A nanobody against pyridoxamine 5'-phosphate oxidase

This site on pyridoxamine 5'-phosphate oxidase from Gammaproteobacteria mixes two kinds of chemistry. A lysine-rich helix carries exposed leucines and lies beside a largely nonpolar stretch of loop and strand, so a binder must deal with positive charge and greasy surface at close quarters.

Target sequence: MPKRMSISERESFLSEVQVGIVGIDEKKRSPRIVPLWYSFDPNIGITIIVKESSKKLKLLKLAMRFSICVQKATLPYKHVSVQGPIVDIRPCDDLIDLSKMVYRYMGDVAGTEYLNERSPEKSVVLVMKPEKWITADYT

Starting nanobody: EVKLVESGGGLVQPGGSLRLSCAASGSIDIFAAMGWYRQTPGKQRDLVADILSQGFIIYGDSVKGRFTISRDNTKNTVYLQMNSLKPEDTAVYYCYGLDEDLQTYWGQGTQVTVSS

In silico complex, binder last:
């Protein structure tokens, strides 16, 4: 049987570089489920970045909350699911917000190349305050 | 069909103020978000301010602290108070609304020109 994670264990797991599966409510339909890069800071919450023109942003503005599930896909399995209200929405600053996220997932060399080669796009930062946790550790 | 009509644009000197209004032809209670975008020729529309039905407000970085968005549901009107105007604020200002079915409504725009 899997163990529940302590506060420190779930925060450590979220801090690892893993793709998050984000769930967004869509009224009268199944939730929209999308893989996204995220970051976590226990004093701030869970941060995601989406394109300004996206349907994801429209849905997030309507719901003002989201869920995220992060998993380890190799043995021993672990997962963390967390949901809560969105507490900050603001325009994305490419030099501050986007670059930090890119370097987290791609590292310095590949990340710099990505930032130099991408076409500029307007994006939005959203921060969720963790409210309810579901965790499993199959170690 | 709800229509959005902007008013209050015009010519103003740097450092001046303007108040834009966006009057809806029907109840604005149908909108989950209402707000303002602006556009200069040859450029994409930029977010100016967004007010959500829950009261959450988002400002574009270049206007934060100078502009204030507000909503009056009894008059079906959204306002944008623009203070400390700069030449960079020169643009066509568009009102918009987003309903619960993800439909976006746009006004025809009002010109704001900040020039000496």
């Amino acid at each position: 049987m899997p163990k529940r994670m302590s506060i420190s264990e779930r925060e450590s797991f979220l801090s690892e570089v893993q793709v998050g599966i984000v769930g967004i409510d869509e009224k009268k339909r199944s939730p929209r489920i999308v893989p996204l890069w995220y970051s976590f800071d226990p004093n701030i919450g869970i941060t995601i970045i989406v394109k300004e023109s996206s349907k994801k942003l429209k849905l997030l503005k309507l719901a003002m909350r989201f869920s995220i599930c992060v998993q380890k896909a190799t043995l021993p399995y672990k997962h963390v699911s967390v949901q809560g209200p969105i507490v900050d929405i603001r325009p994305c600053d490419d030099l501050i917000d986007l670059s930090k996220m890119v370097y987290r997932y791609m590292g310095d060399v590949a990340g710099t190349e990505y930032l130099n080669e991408r076409s500029p796009e307007k994006s939005v930062v959203l921060v969720m305050k963790p409210e309810k946790w579901i965790t499993a550790d199959y170690t | 069909e709800v229509k959005l009509v902007e008013s209050g644009g015009g010519l103003v000197q740097p450092g001046g103020s303007l108040r834009l209004s966006c009057a809806a032809s029907g109840s604005i209670d149908i909108f989950a978000a209402m707000g303002w975008y602006r556009q200069t020729p040859g450029k994409q529309r930029d977010l100016v301010a967004d007010i959500l039905s829950q009261g959450f407000i988002i400002y574009g970085d270049s206007v934060k602290g100078r502009f204030t968005i507000s909503r009056d549901n009894t008059k079906n009107t959204v306002y944008l108070q623009m203070n400390s105007l700069k030449p960079e604020d020169t643009a066509v200002y568009y009102c918009y609304g987003l309903d619960e079915d993800l439909q976006t409504y746009w006004g025809q725009g009002t010109q704001v020109t900040v020039s000496s």

Numbering runs sequentially along each chain and follows no antibody scheme. All structures here are models, so every effect on binding is a prediction rather than a measurement. Each mutant is built on the running best and compared with it, beginning with the starting nanobody. Swaps always refer to the binder.

The first mutant is Phe56Ile in CDR2, where the ring lies against the target's Met64, Val87, Asp88 and Ile89. It comes out far behind in the prediction. No reliable binding pose emerges, perhaps because the smaller side chain covers too little of that patch in this setting.

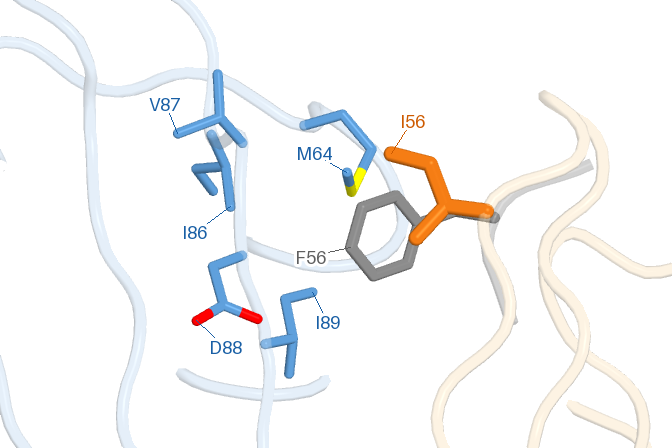
Phe56Ile near target Met64, Val87 and Ile89, with the old side chain gray, the new one orange and the target's residues blue. Only one of the repeated predictions is pictured each time, with dashes for its possible hydrogen bonds; a bond that most other predictions lack is treated as absent in the text.

Leu52Asp, Phe56Asp and Ile58Asp change the CDR2 residues that together cover target Lys61, Met64 and Val87 to Ile89. With them comes Leu102Trp in CDR3, where leucine rests on target Lys55, Lys58, Leu59 and Leu62. The prediction puts this mutant far behind, with no credible pose. Burying carboxylates against mostly nonpolar surface is probably costly, and tryptophan may add crowding.

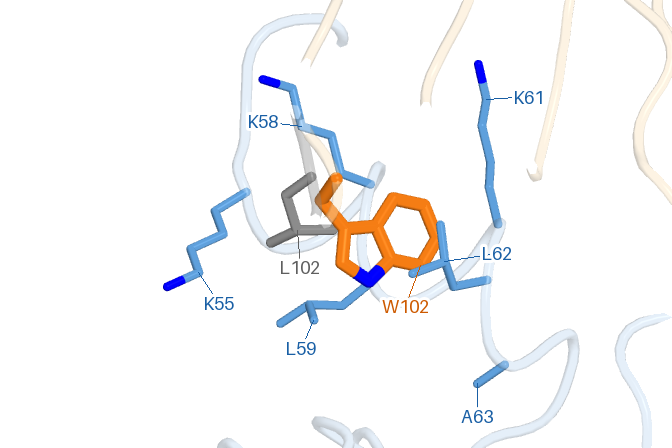
Leu102Trp laid onto the earlier pose, beside target Lys58, Leu59 and Leu62.

Leu52Met alters a contact with target Lys61 and Met64, while Ser53Arg and Ile57Leu alter CDR2 residues with no lasting partner. This mutant comes out level in the prediction and is not kept. Met52 meets the same residues as leucine, the other two stay free, and binder Leu98 gains target Lys61. One flexible hydrophobe seems to stand in for another.

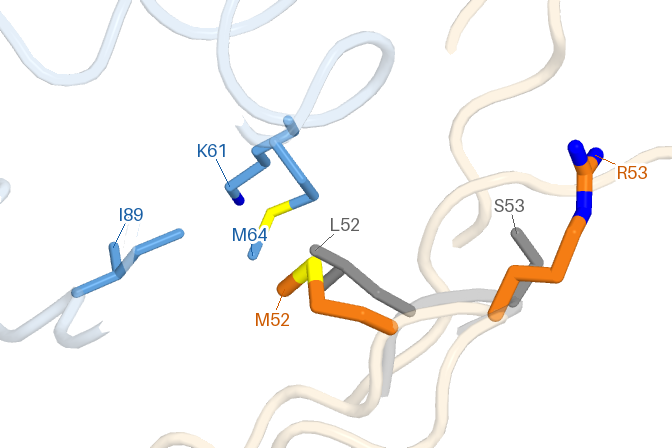
Leu52Met and Ser53Arg, with target Lys61, Met64 and Ile89.

Asp50His replaces the CDR2 acid that forms a salt bridge with target Lys61, and Leu52Ala shortens the residue over Lys61 and Met64. In CDR3, Tyr96Trp enlarges a ring that grazes Lys61, and Leu98Phe changes a contact with target Lys58 and Leu62. Together they come out far behind in the prediction. The binder cannot be placed reliably, and lost charge pairing, lost nonpolar cover or added bulk could each be responsible.

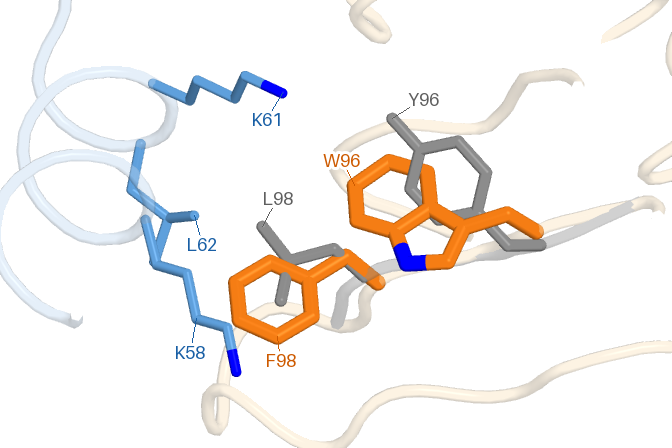
Leu98Phe and Tyr96Trp overlaid on the earlier pose, near target Lys58, Lys61 and Leu62.

Leu52Met and Phe56Ile return, both at positions touching target Met64. They are joined by Ile58Tyr, at a contact with target Ile89, and Gln103Glu, at a CDR3 position with no partner. The mutant comes out ahead in the prediction and becomes the running best. Tyr58 reaches beyond Ile89 to target Arg90, Pro91 and Val124, and binder Asp61 also meets Pro91. Ile56 holds Met64, Val87 and Ile89, although binder Leu102 loses target Leu62. Broader strand coverage may help, but no swap can be credited alone. Phe56Ile evidently depends on its surroundings.

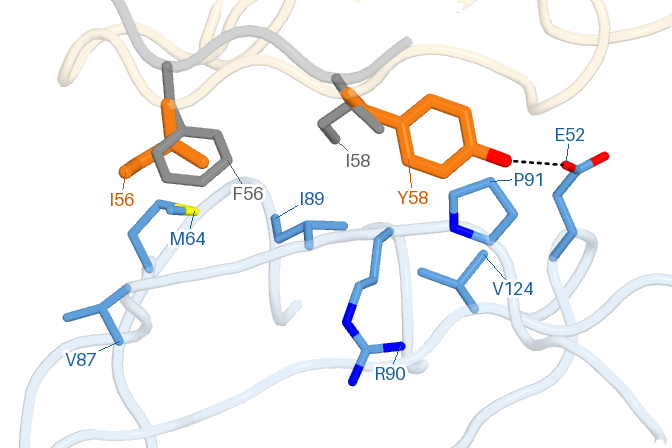
Phe56Ile and Ile58Tyr, with target Met64, Val87, Ile89, Arg90, Pro91 and Val124.

Ile30Ser in CDR1 and Ser53Arg change residues with no steady partner, and Thr104Asp changes a CDR3 residue that only brushes target Lys58. The prediction places this mutant ahead, so all three swaps are carried forward. Asp104 forms a salt bridge with Lys58, while binder Leu98 picks up target Lys61 and Leu102 regains Leu62. Since Ser30 and Arg53 still make no lasting contact, the new charge pair is the likeliest contributor, though it is not tested alone.

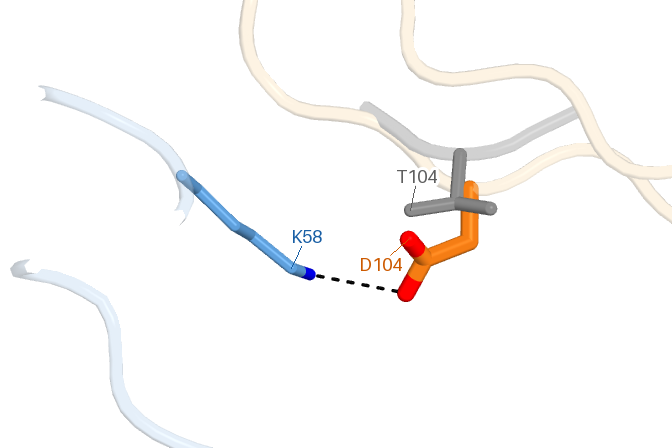
Thr104Asp beside target Lys58.

Asp50Lys reverses the charge facing target Lys61, Tyr59Trp enlarges a CDR2 residue that skims target Pro91, and Leu102Val shortens the leucine on the helix. This combination falls far behind in the prediction and has no dependable pose. Setting lysine against lysine is a plausible cause, and valine may also lack the reach of leucine.

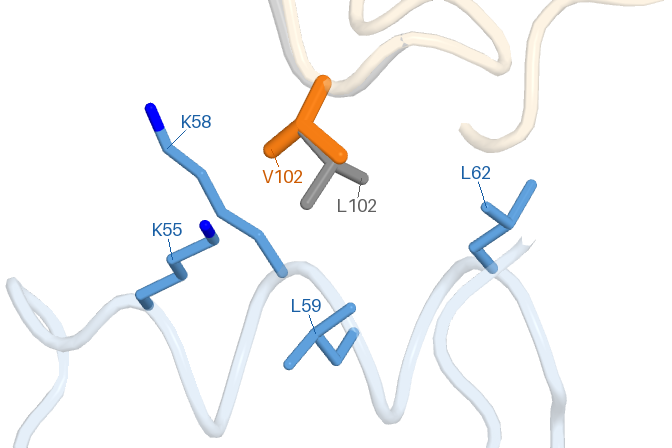
Leu102Val laid onto the earlier pose, near target Lys55, Lys58, Leu59 and Leu62.

Leu102Met is a lone swap at the contact with target Lys55, Lys58, Leu59 and Leu62. It comes out behind in the prediction. Methionine touches the same residues and binder Leu98 adds Leu62, so the contacts do not explain the drop. Leucine's branched, less flexible shape may simply fit better.

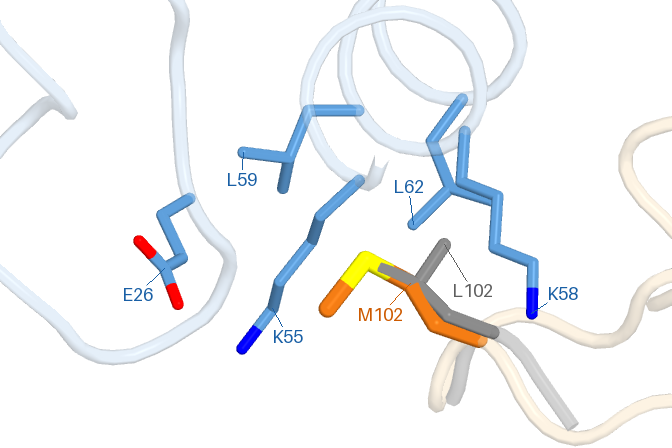
Leu102Met among target Lys55, Lys58, Leu59 and Leu62.

Leu98Arg changes the CDR3 leucine lying along target Lys58 and Lys61. In the prediction it comes out far behind, without a trustworthy pose. Leucine can rest on the hydrocarbon stems of lysines, whereas arginine probably brings positive charge too near their tips.

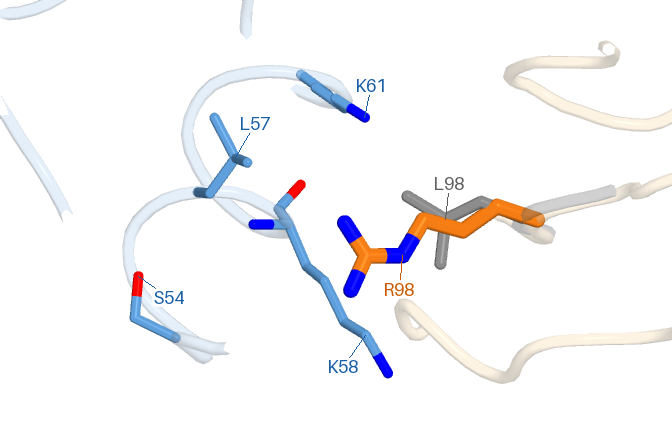
Leu98Arg overlaid on the earlier pose, near target Lys58 and Lys61.

Ile56Met changes a residue now touching only target Met64, and Tyr96His one that grazes target Lys58. Alongside them, Leu102Arg replaces the leucine on the helix and Asp104Gly the acid paired with Lys58. The mutant ends up behind in the prediction. Met56 spreads onto target Val87, Asp88 and Ile89, but binder Met52 loses Lys61 and Ile89. Arg102 trades nonpolar contacts for a backbone hydrogen bond to Lys58, and neither His96 nor Gly104 holds a partner. The losses on the helix probably outweigh the gains, which include binder Leu98 and Glu100 reaching target Leu62.

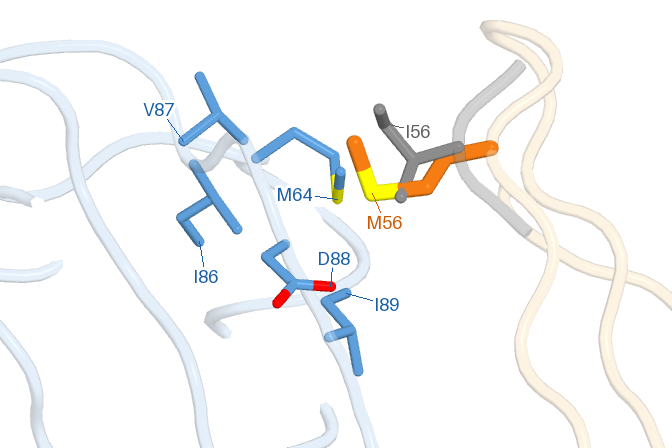
Ile56Met with target Met64, Val87, Asp88 and Ile89.

Leu102His puts a ring in place of the leucine spanning target Lys55, Lys58, Leu59 and Leu62. The prediction leaves it far behind. Histidine keeps Leu59 and Leu62 but loses both lysines, and binder Leu98 lets go of Lys61. A flat, polar ring seems a poor match for this aliphatic surface.

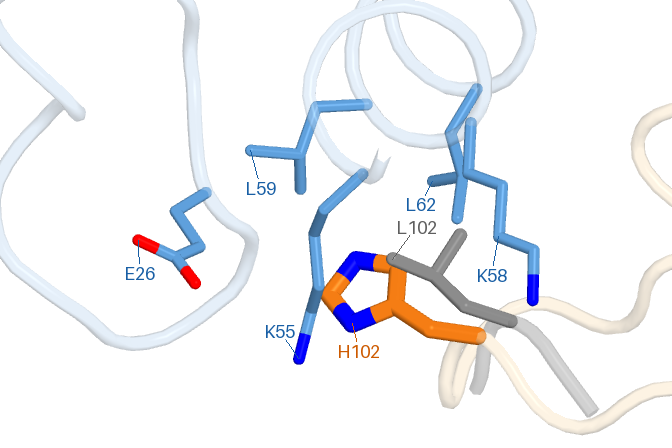
Leu102His near target Lys55, Lys58, Leu59 and Leu62.

Met52Trp and Gln54Tyr change CDR2 residues that both touch target Met64, with Met52 also reaching Lys61 and Ile89. Glu100Trp replaces the CDR3 acid paired with target Lys27. This mutant comes out far behind in the prediction, and its placement is uncertain. The rings may overcrowd the area around Met64, and the salt bridge is no longer possible.

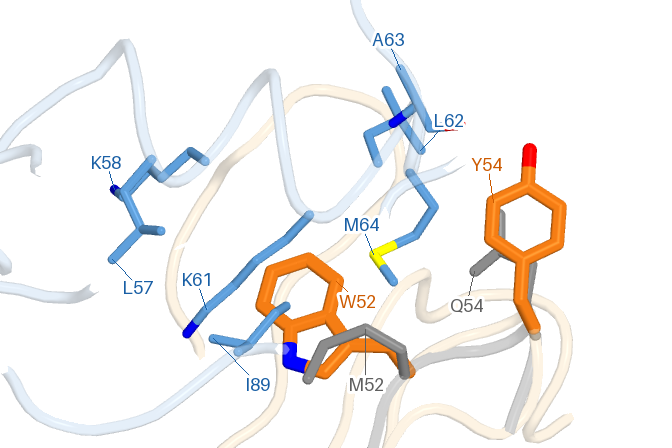
Met52Trp and Gln54Tyr laid onto the earlier pose, near target Lys61, Met64 and Ile89.

Asp50Leu and Glu100Met replace the partners of target Lys61 and Lys27, and Tyr96Lys changes the residue grazing Lys58. Tyr58Lys replaces a ring that here hydrogen-bonds to target Glu52 and touches Lys61, Ile89, Arg90, Pro91 and Val124. The set lands far behind in the prediction, with no convincing pose. Removing acids while adding lysines likely sets the binder against an already positive site.

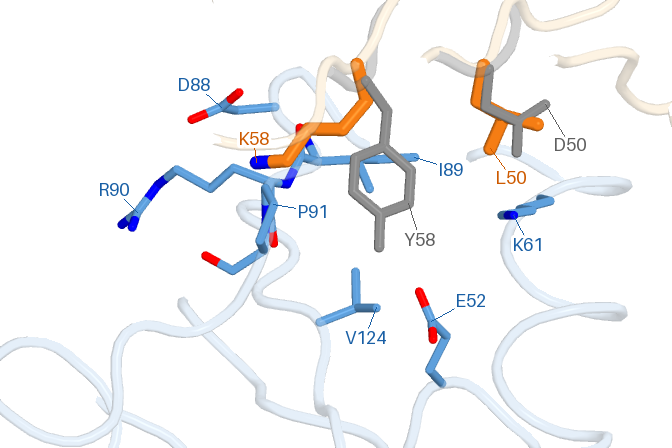
Tyr58Lys and Asp50Leu overlaid on the earlier pose, near target Glu52, Lys61, Ile89 and Pro91.

Tyr58Ile alone restores the original residue in place of that ring, with its Glu52 hydrogen bond and broad strand contact. The prediction comes out about even, and tyrosine stays. Ile58 keeps target Ile89, Arg90 and Pro91 but gives up Glu52, Lys61 and Val124, and binder Asp61 leaves Pro91. Nonpolar cover of the strand therefore seems sufficient here, which cautions against crediting tyrosine for the earlier gain.

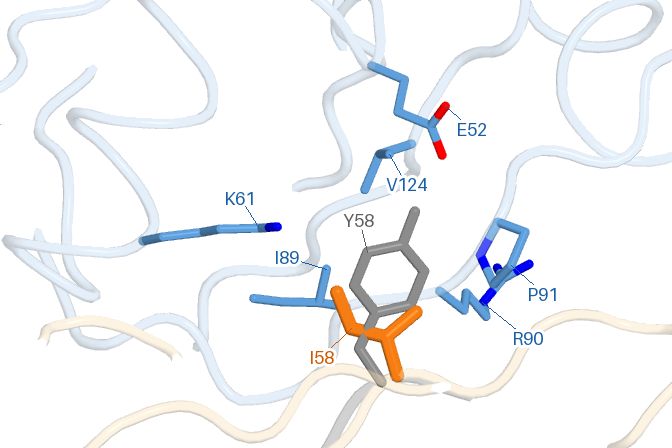
Tyr58Ile with target Glu52, Ile89, Arg90, Pro91 and Val124.

Ala32Val enlarges the CDR1 contact with target Leu62, Gln54Asp puts an acid beside target Met64, and Leu102Lys changes the leucine on the helix. Their mutant comes out far behind in the prediction. No pose is well supported, possibly because charges now face nonpolar surface and the new lysine sits among the target's own.

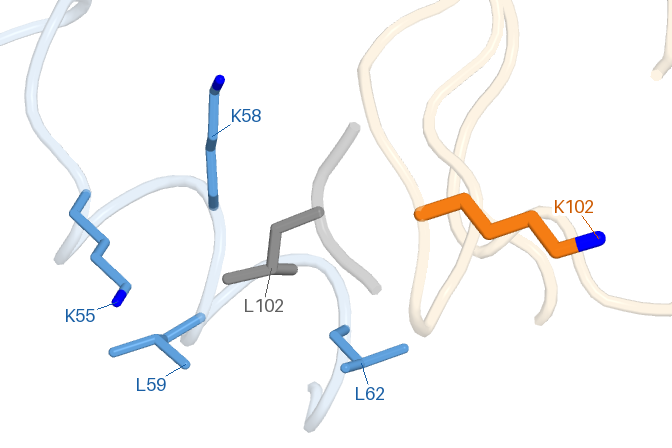
Leu102Lys laid onto the earlier pose, near target Lys55, Lys58, Leu59 and Leu62.

Asp50Tyr, Met52Ile and Leu98Gln all change residues touching target Lys61, while Gln54Leu changes one touching Met64. The prediction has this mutant far behind, again without a reliable pose. Losing both the salt bridge and the leucine beside Lys61 is a likely cause, although the four swaps cannot be separated.

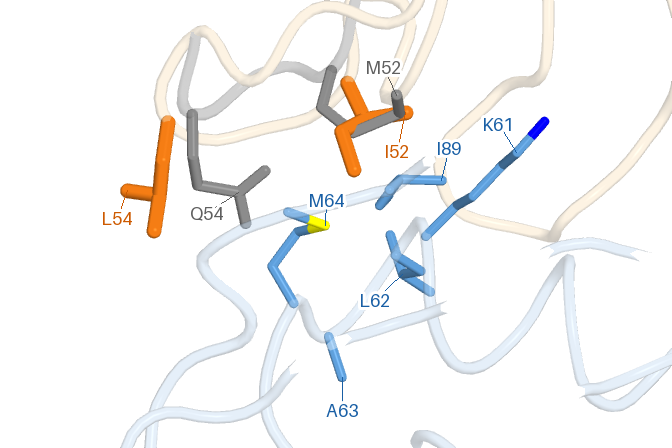
Met52Ile and Gln54Leu overlaid on the earlier pose, near target Lys61, Met64 and Ile89.

Met34Ile changes a CDR1 residue with no lasting target contact. It comes out ahead in the prediction and joins the running best. Ile34 has no partner either, but binder Glu100 gains target Leu62 while Leu98 loses Lys61. These shifts do not clearly explain the gain. This position usually faces a nanobody's core, so isoleucine may act by adjusting how the loops are supported.

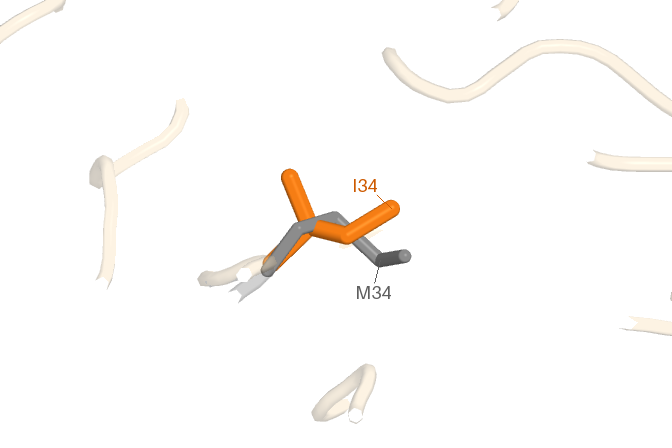
Met34Ile, with no target residue close enough to be drawn.

Tyr58Phe removes the hydroxyl from the ring over target Ile89, Arg90, Pro91 and Val124. Tyr96Gln changes the residue grazing target Lys58, and Asp104Tyr replaces that lysine's salt-bridge partner. The mutant comes out far behind in the prediction. The binder shifts, leaving Phe58 on target Lys61 and Ile89 and Tyr104 on Lys55. Binder Gln96 and Tyr37 hydrogen-bond to Lys58, and Asp50 leaves Lys61 to pair with it too. Meanwhile binder Met52 loses Met64 and Ile89, and Asp46 nears the like-charged target Glu52. The new polar bonds apparently cannot make up for the disrupted fit.

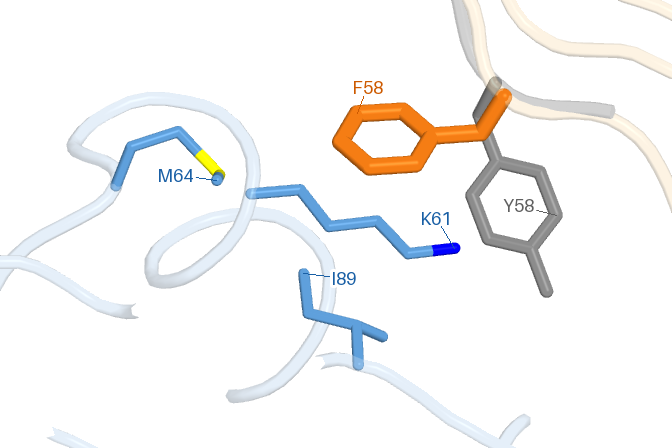
Tyr58Phe with the old binder laid onto the new pose, near target Lys61, Met64 and Ile89.

The best design overall carries Ile30Ser, Met34Ile, Leu52Met, Ser53Arg, Phe56Ile, Ile58Tyr, Gln103Glu and Thr104Asp. It comes out far ahead of the starting nanobody in the prediction, with a confidently modeled interface.

Final nanobody: EVKLVESGGGLVQPGGSLRLSCAASGSIDSFAAIGWYRQTPGKQRDLVADIMRQGIIYYGDSVKGRFTISRDNTKNTVYLQMNSLKPEDTAVYYCYGLDEDLEDYWGQGTQVTVSS

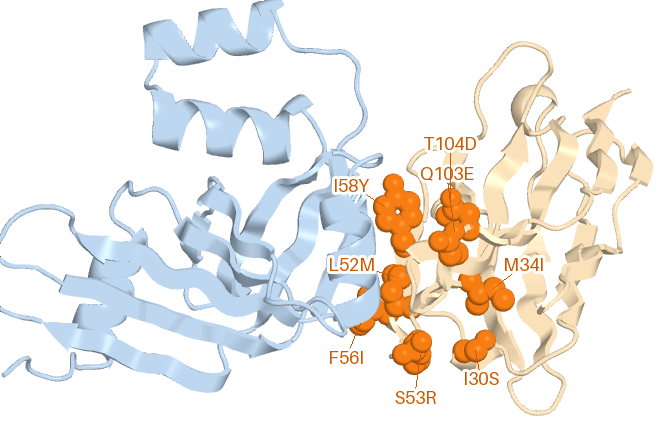
The whole final complex, with the target pale blue, the binder pale orange and side chains that differ from the start as orange spheres.

For this target, the predictions favor acids for the lysine tips and moderately sized hydrophobes for the surface between them. Binder Asp50, Glu100, Asp104 and framework Asp46 pair with target Lys61, Lys27, Lys58 and Lys122, respectively, though none is tested by a lone swap. On the helix, the clearest preference is for leucine at binder position 102, where even methionine falls behind. Binder Leu98 and Ala32 add cover over target Lys58 and Leu62.

Around target Met64 and the adjoining strand, the predictions favor nonpolar CDR2 residues: methionine or leucine at 52, tyrosine or isoleucine at 58, and a hydrophobe at 56 chosen together with the rest of the design. Away from the interface, they prefer isoleucine to methionine at 34. They argue against positive charge facing the helix, acids buried on the nonpolar patch, several bulky rings added at once, and giving up the existing salt bridges.